The surface this antibody Fv covers is a short loop rich in small, nonpolar residues, together with parts of the neighboring helices and strand. It belongs to a hydrogenase maturation protease from Nitrogeniibacter, and the sequence shown may be a single domain of that protein.

Target: MASEPIHIVCVGNALHGDDGLGEAVWERLSATALPAHVRLHHAPFMGPAAVSCFEHCARVIVVDALSGFGAPGSVHSLRGDDVAAESSVLGHGAGLGQWLAQLPLWLDAVPAVEVVGVEMARLQPFSPGLSAPVREALPAVCARVLARMADG

Starting Fv: VH: EVQLVESGGGLVRPGRSLRLSCTVSGFTLSSALMSWVRQAPGKGLEWISFIRRTSEGGTKEYAASVKGRFTISRDDSKNIAYLQMNSLKTEDTAVYYCTRPPVYGGSPGDDDDETVWGQGTTVTVSS VL: DIQMTQSPSSLSASVGDRVTITCRTSQDIIIGLAWYQQKPGKAPKLLIFDASTLQTGVPSRFSGSGSGTVFTLTISSLQPEDFAAYYCQQYFILPFTFGQGTRLEIK

In silico complex, binder last:
Amino acid sequence: MASEPIHIVCVGNALHGDDGLGEAVWERLSATALPAHVRLHHAPFMGPAAVSCFEHCARVIVVDALSGFGAPGSVHSLRGDDVAAESSVLGHGAGLGQWLAQLPLWLDAVPAVEVVGVEMARLQPFSPGLSAPVREALPAVCARVLARMADG
Amino acid sequence: EVQLVESGGGLVRPGRSLRLSCTVSGFTLSSALMSWVRQAPGKGLEWISFIRRTSEGGTKEYAASVKGRFTISRDDSKNIAYLQMNSLKTEDTAVYYCTRPPVYGGSPGDDDDETVWGQGTTVTVSS
Amino acid sequence: DIQMTQSPSSLSASVGDRVTITCRTSQDIIIGLAWYQQKPGKAPKLLIFDASTLQTGVPSRFSGSGSGTVFTLTISSLQPEDFAAYYCQQYFILPFTFGQGTRLEIK
């Protein structure tokens, strides 16, 4: 029996410091041989075009930089609902939790969403490169994503 | 039954070209990761090339030893994968295998991801 | 590139012996490691993938263990058909490198 589809959606832009975490994870996992039922996506930001990453799958694992969940570089596994409830991301339409809450407006079948994230040390616009704590967390983030993929 | 059959090996002089074919049956080539691995006489296995599934963009990867000289490709309508080998050297002498490689997080008996090897085709590069 | 080092490079053993072959990696590959058996003139045969998962149709005397950078293949009671070459391969990070091989010979 074929496994149900899983999408891994890596979010973020390498131009803006630790916001580049998702792109770094996407690059690392692109070099891994993943199963056929797993689709790997990179979304520079969560906008309307990213909705297609949530189609035709039973589960989505979102990889993103976080703020307010722990010490810089700490790795967190969260339900999508928990990100909305516990996130320190404030602002209309920009927060991951708020964006995820709107998926039912765009999709007839909303997948189960979970988030694997790394606490940022800093966010610096137009300053490429991950901070040391976040860069050092990359192997653990990738291992966590792959473990969550397998437990599905 | 899933099968991979290599062909196109032979004797060729250094500097020449040769194209290997991998004919697949029992699965859809466009849905598979495909890889080439070679084995020089009396030596171990060397991974040399990889092509991703069409759903992953069909992108290609190469070992440093062959990059710029070898090209992996596929014709999904014919279920044939290819390895174009240009500027051949004597150190390219080997048995060449096409394979559906193992995947991280796979399951035993998964029809789409189970590892499969061809029988190999021999390439001899000699002056 | 991730370097893969097998030990021993060769060993002699008798039918019924317990044999362990080790594969060490230069970087953490989590569990992205496969073990192959190869007999002369034949293609490699997958025995174990994801470090410890037994491939369909492989006898249960074969087992794998380990994670990170050190992995072992164990054959609990050698049979005559087990005398062959054995290879590890990592498939966590491209390029998907192989170990140099271990030759298992009859004593």

All structures and outcomes here are computed predictions, with no laboratory measurements behind them. Binder residues carry H: for the heavy chain or L: for the light chain, and target residues have no prefix. Numbering runs sequentially along each chain rather than following an antibody scheme. Each variant makes one swap in the current lead, which at first is the starting Fv.

What does L:I93K do in CDR-L3? It greatly reduces predicted binding. L:Ile93 rests against Arg28, whereas the lysine variant cannot be placed reliably on the target. A positive charge beside an arginine is a plausible cause.

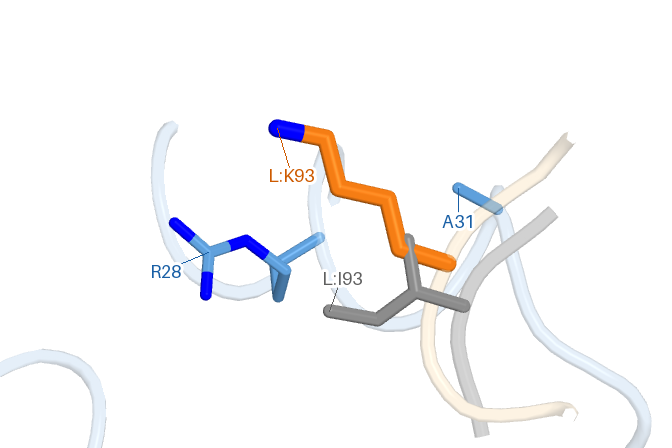
L:I93K beside Arg28 and Ala31, with the old side chain in gray, the new one in orange and target residues in blue. The close-ups each come from a single predicted structure, whose polar contacts are dashed; only those that persist from model to model count as bonds in the text.

How does H:Y104K fare in CDR-H3? Predicted binding is sharply reduced. H:Tyr104 makes a backbone-to-backbone hydrogen bond with Ala33 and leans on Leu146. Lysine has the same backbone, yet no dependable complex emerges, which suggests that the nonpolar surface at Leu146 suits a ring better than a flexible, charged chain.

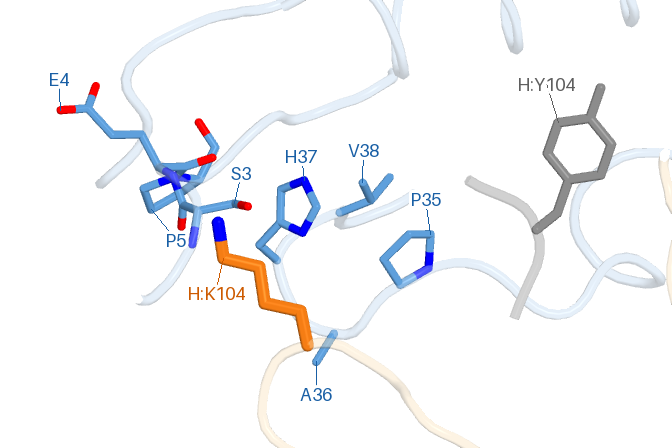
H:Y104K laid onto the earlier design's pose, with target residues including Pro35, Ala36, His37 and Val38.

What happens with H:E56I in CDR-H2? The swap brings a large reduction in predicted binding. H:Glu56 only grazes Val38, and although isoleucine might seem a natural partner for valine, the Fv's position becomes uncertain. So faint a contact does not explain the loss.

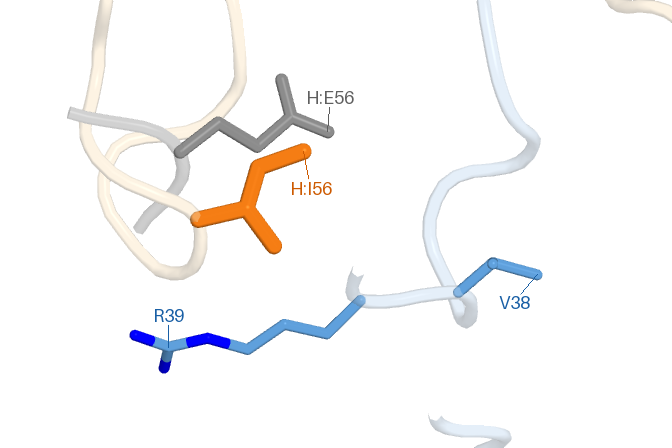
H:E56I near Val38 and Arg39.

Does L:L94I, an exchange of isomers in CDR-L3, make a difference? Yes, predicted binding is reduced. L:Leu94 sits against Ala31, and their backbones share a hydrogen bond. Isoleucine keeps the packing but loses the bond, perhaps because branching closer to the main chain shifts the local backbone.

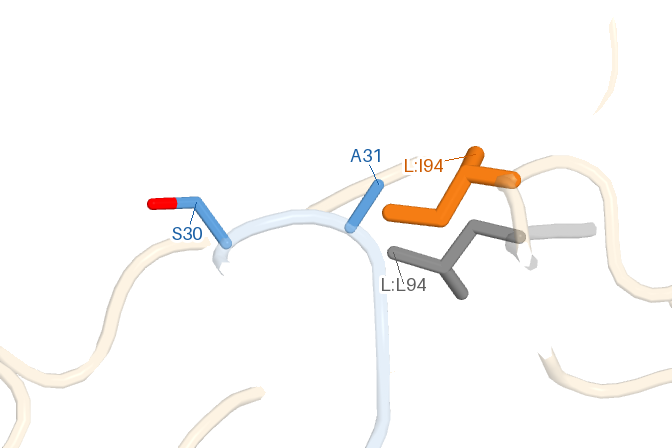
L:L94I with Ser30 and Ala31.

What comes of H:L33Y in CDR-H1? Predicted binding is improved. H:Leu33 touches only Ala33, while tyrosine keeps that contact, reaches Leu34 and hydrogen-bonds to its backbone. Loops often leave main-chain groups available, so a ring tipped with a hydroxyl probably satisfies both the nonpolar and polar parts of this surface. This variant becomes the current lead, and H:Tyr33 is carried forward.

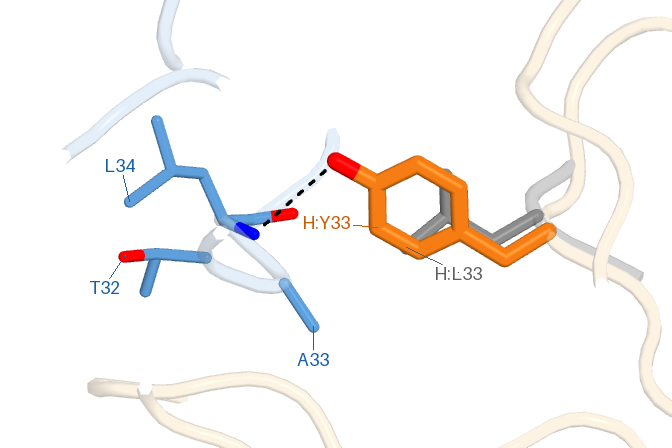
H:L33Y alongside Thr32, Ala33 and Leu34.

How does L:I93K behave on this new background? Once again, predicted binding is greatly reduced. The packing of L:Ile93 against Arg28 gives way to an unsettled complex, consistent with charge repulsion that the heavy-chain tyrosine cannot offset.

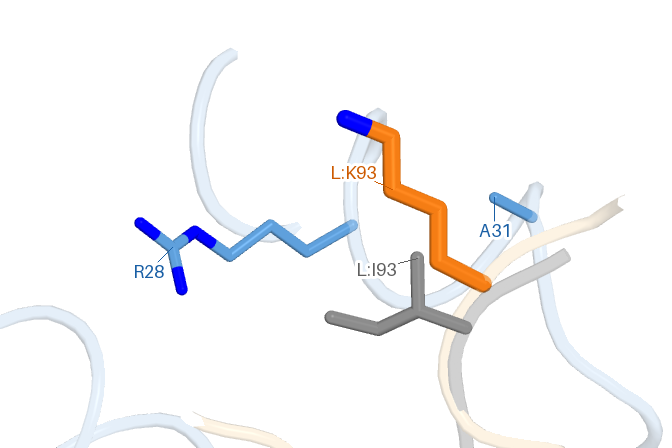
L:I93K next to Arg28 and Ala31.

What about H:R53Y in CDR-H2? This variant has much reduced predicted binding. In the current lead, H:Arg53 hydrogen-bonds to the Leu34 backbone and lies against Ala36. Tyrosine yields no trustworthy placement. It can donate a hydrogen bond, but its rigid ring probably cannot follow the path of arginine's long, flexible chain.

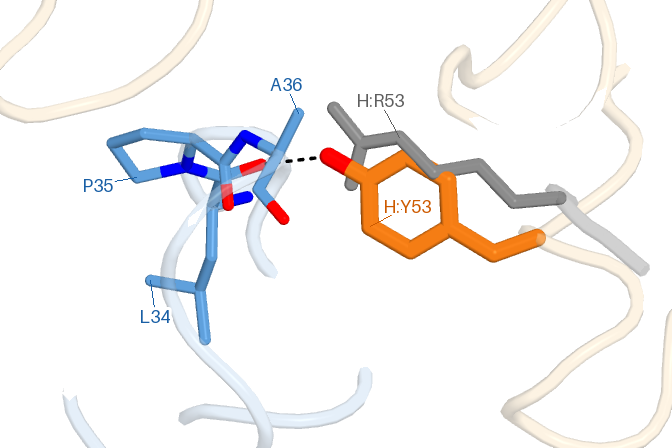
H:R53Y with Leu34, Pro35 and Ala36.

What follows from H:Y33F, which differs from the current lead by a hydroxyl? Predicted binding is strongly reduced. H:Tyr33 covers Ala33 and Leu34 and bonds to the Leu34 backbone, whereas phenylalanine leaves the docking in doubt. The comparison suggests that a ring here needs its hydroxyl. The original leucine docks without one, so ring bulk with no compensating bond may be part of the cost.

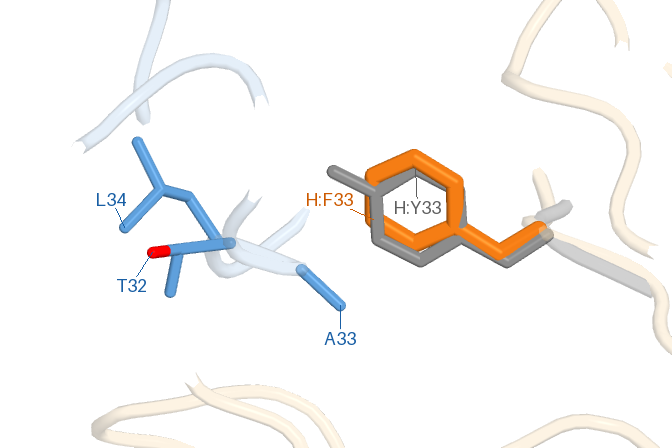
H:Y33F beside Thr32, Ala33 and Leu34.

How does CDR-H3 respond to H:G105Q? The result is a steep reduction in predicted binding. H:Gly105 just brushes Pro35 and Met149, and with glutamine the model finds no clear arrangement. There may be little room for a side chain, or the loop may need glycine's backbone freedom, but the contacts cannot settle which.

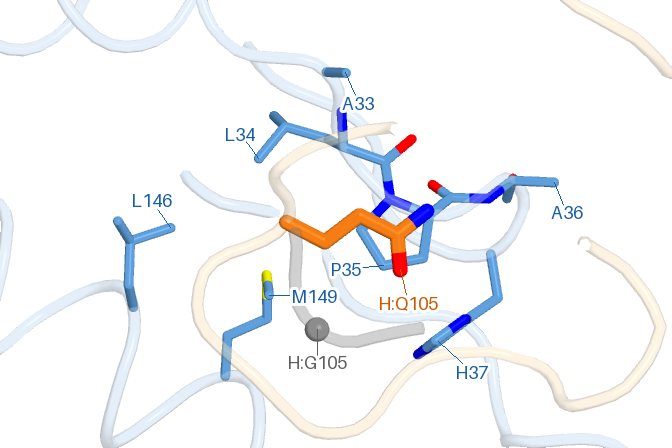
H:G105Q overlaid on the earlier design's pose, with Ala33 through His37, Leu146 and Met149.

Where does L:F96L in CDR-L3 take the design? It reduces predicted binding. L:Phe96 presses on Ala33, while the smaller leucine makes no lasting target contact, probably for lack of reach. Elsewhere, H:Arg53 gains hydrogen bonds to the Pro35 and Val38 backbones, and L:Ile30 meets Cys142. Against that, H:Arg53 and H:Asp113 lose their packing with Ala36, and L:Phe92 loses Leu146.

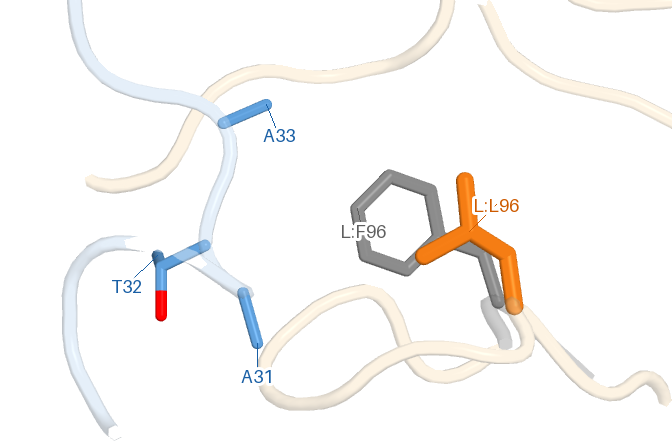
L:F96L near Ala31, Thr32 and Ala33.

What is the effect of H:R53M? Predicted binding is heavily reduced. Methionine is long and flexible and could in principle replace arginine's contact with Ala36, but its side chain cannot donate a hydrogen bond to the Leu34 backbone. No reliable complex results, suggesting that length and flexibility are not enough.

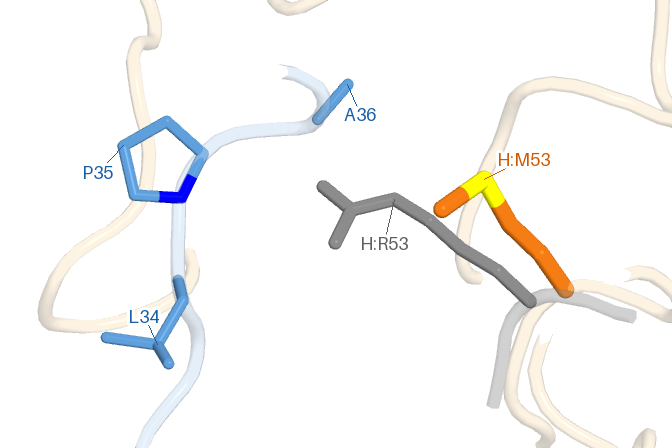
H:R53M superimposed on the earlier design's pose, with Leu34, Pro35 and Ala36.

Does L:D28I in CDR-L1 change anything? It leaves predicted binding greatly reduced. Neither aspartate nor isoleucine holds a steady contact with the target. Farther away, H:Arg53 gains packing with Leu34 and bonds to the Pro35 and Val38 backbones, while H:Arg53 and H:Asp113 stop packing against Ala36 and L:Phe92 leaves Leu146. These shifts do not clearly account for so large a loss, though an indirect effect on loop shape is possible.

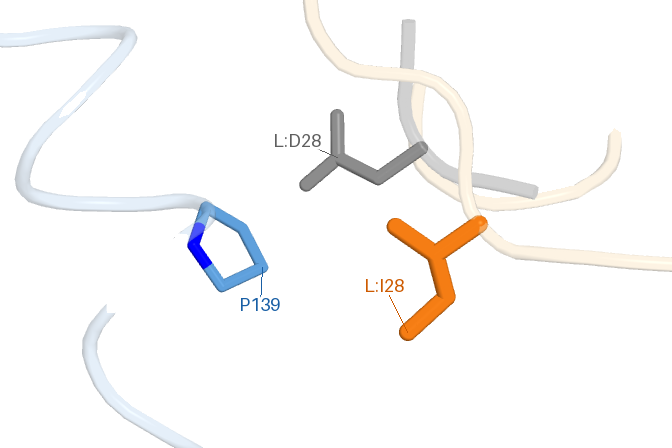
L:D28I shown with Pro139.

And what does H:R53I give? Predicted binding is markedly reduced, by a large margin. Arginine's bond to Leu34 and contact with Ala36 give way to an uncertain placement, as they do with tyrosine and methionine. Together, these variants suggest that the position needs reach combined with a charged, hydrogen-bonding tip.

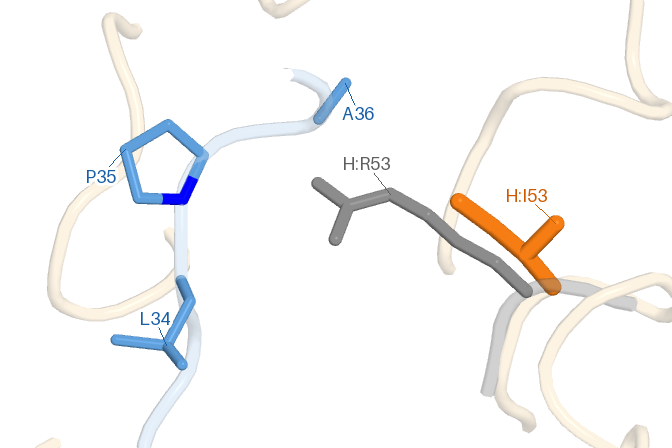
H:R53I laid onto the earlier design's pose, beside Leu34, Pro35 and Ala36.

How does L:F96Y play out? It improves predicted binding. Where L:Phe96 simply rests on Ala33, tyrosine hydrogen-bonds to the backbones of Ala31 and Ala33. H:Arg53 also gains bonds to the Pro35 and Val38 backbones, while it and H:Asp113 lose packing with Ala36. Those distant shifts also occur with L:F96L and L:D28I, so the tyrosine's own bonds are the likelier source of the gain. The swap is kept.

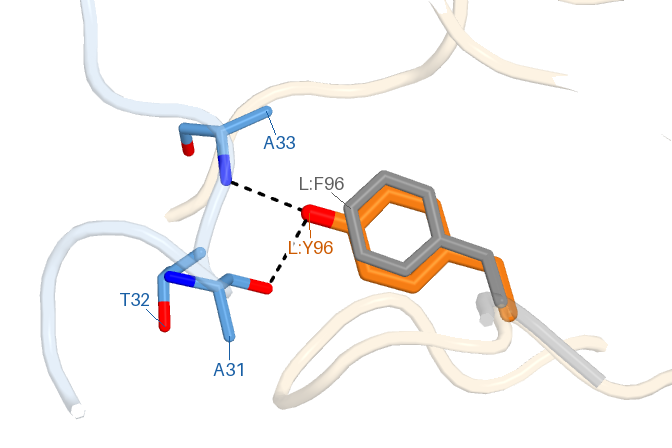
L:F96Y with Ala31, Thr32 and Ala33.

The best design overall combines H:L33Y and L:F96Y. Its predicted binding is greatly improved over the start, although the modelled interface is only moderately confident.

Final Fv: VH: EVQLVESGGGLVRPGRSLRLSCTVSGFTLSSAYMSWVRQAPGKGLEWISFIRRTSEGGTKEYAASVKGRFTISRDDSKNIAYLQMNSLKTEDTAVYYCTRPPVYGGSPGDDDDETVWGQGTTVTVSS VL: DIQMTQSPSSLSASVGDRVTITCRTSQDIIIGLAWYQQKPGKAPKLLIFDASTLQTGVPSRFSGSGSGTVFTLTISSLQPEDFAAYYCQQYFILPYTFGQGTRLEIK

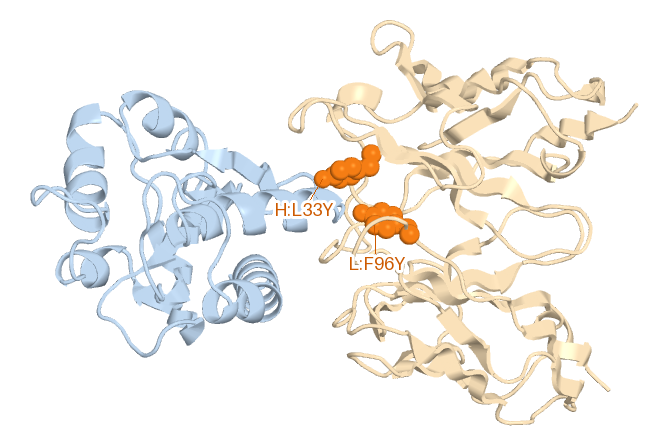
The whole final complex, with the target in pale blue, the binder in pale orange and the side chains from H:L33Y and L:F96Y as orange spheres.

For this target, the predictions favor a binder that packs over the small side chains from Ala31 to Ala36 while hydrogen-bonding to their backbone. Tyrosine does better than leucine or phenylalanine at both H:33 and L:96, and arginine is preferred at H:53, where it reaches the backbones of Leu34, Pro35 and Val38. H:Tyr104 and L:Leu94 pair nonpolar packing with main-chain bonds, and L:Ile93 offers Arg28 an uncharged neighbor. H:Arg52, H:Val103, H:Asp113 and L:Phe92 add further contacts, though no variant tests them.

The predictions disfavor lysine at L:93 or H:104, isoleucine at L:94, and aromatic or aliphatic replacements for H:Arg53. They also favor keeping H:Glu56, H:Gly105 and L:Asp28, a reminder that a residue with little or no target contact is not necessarily free to change.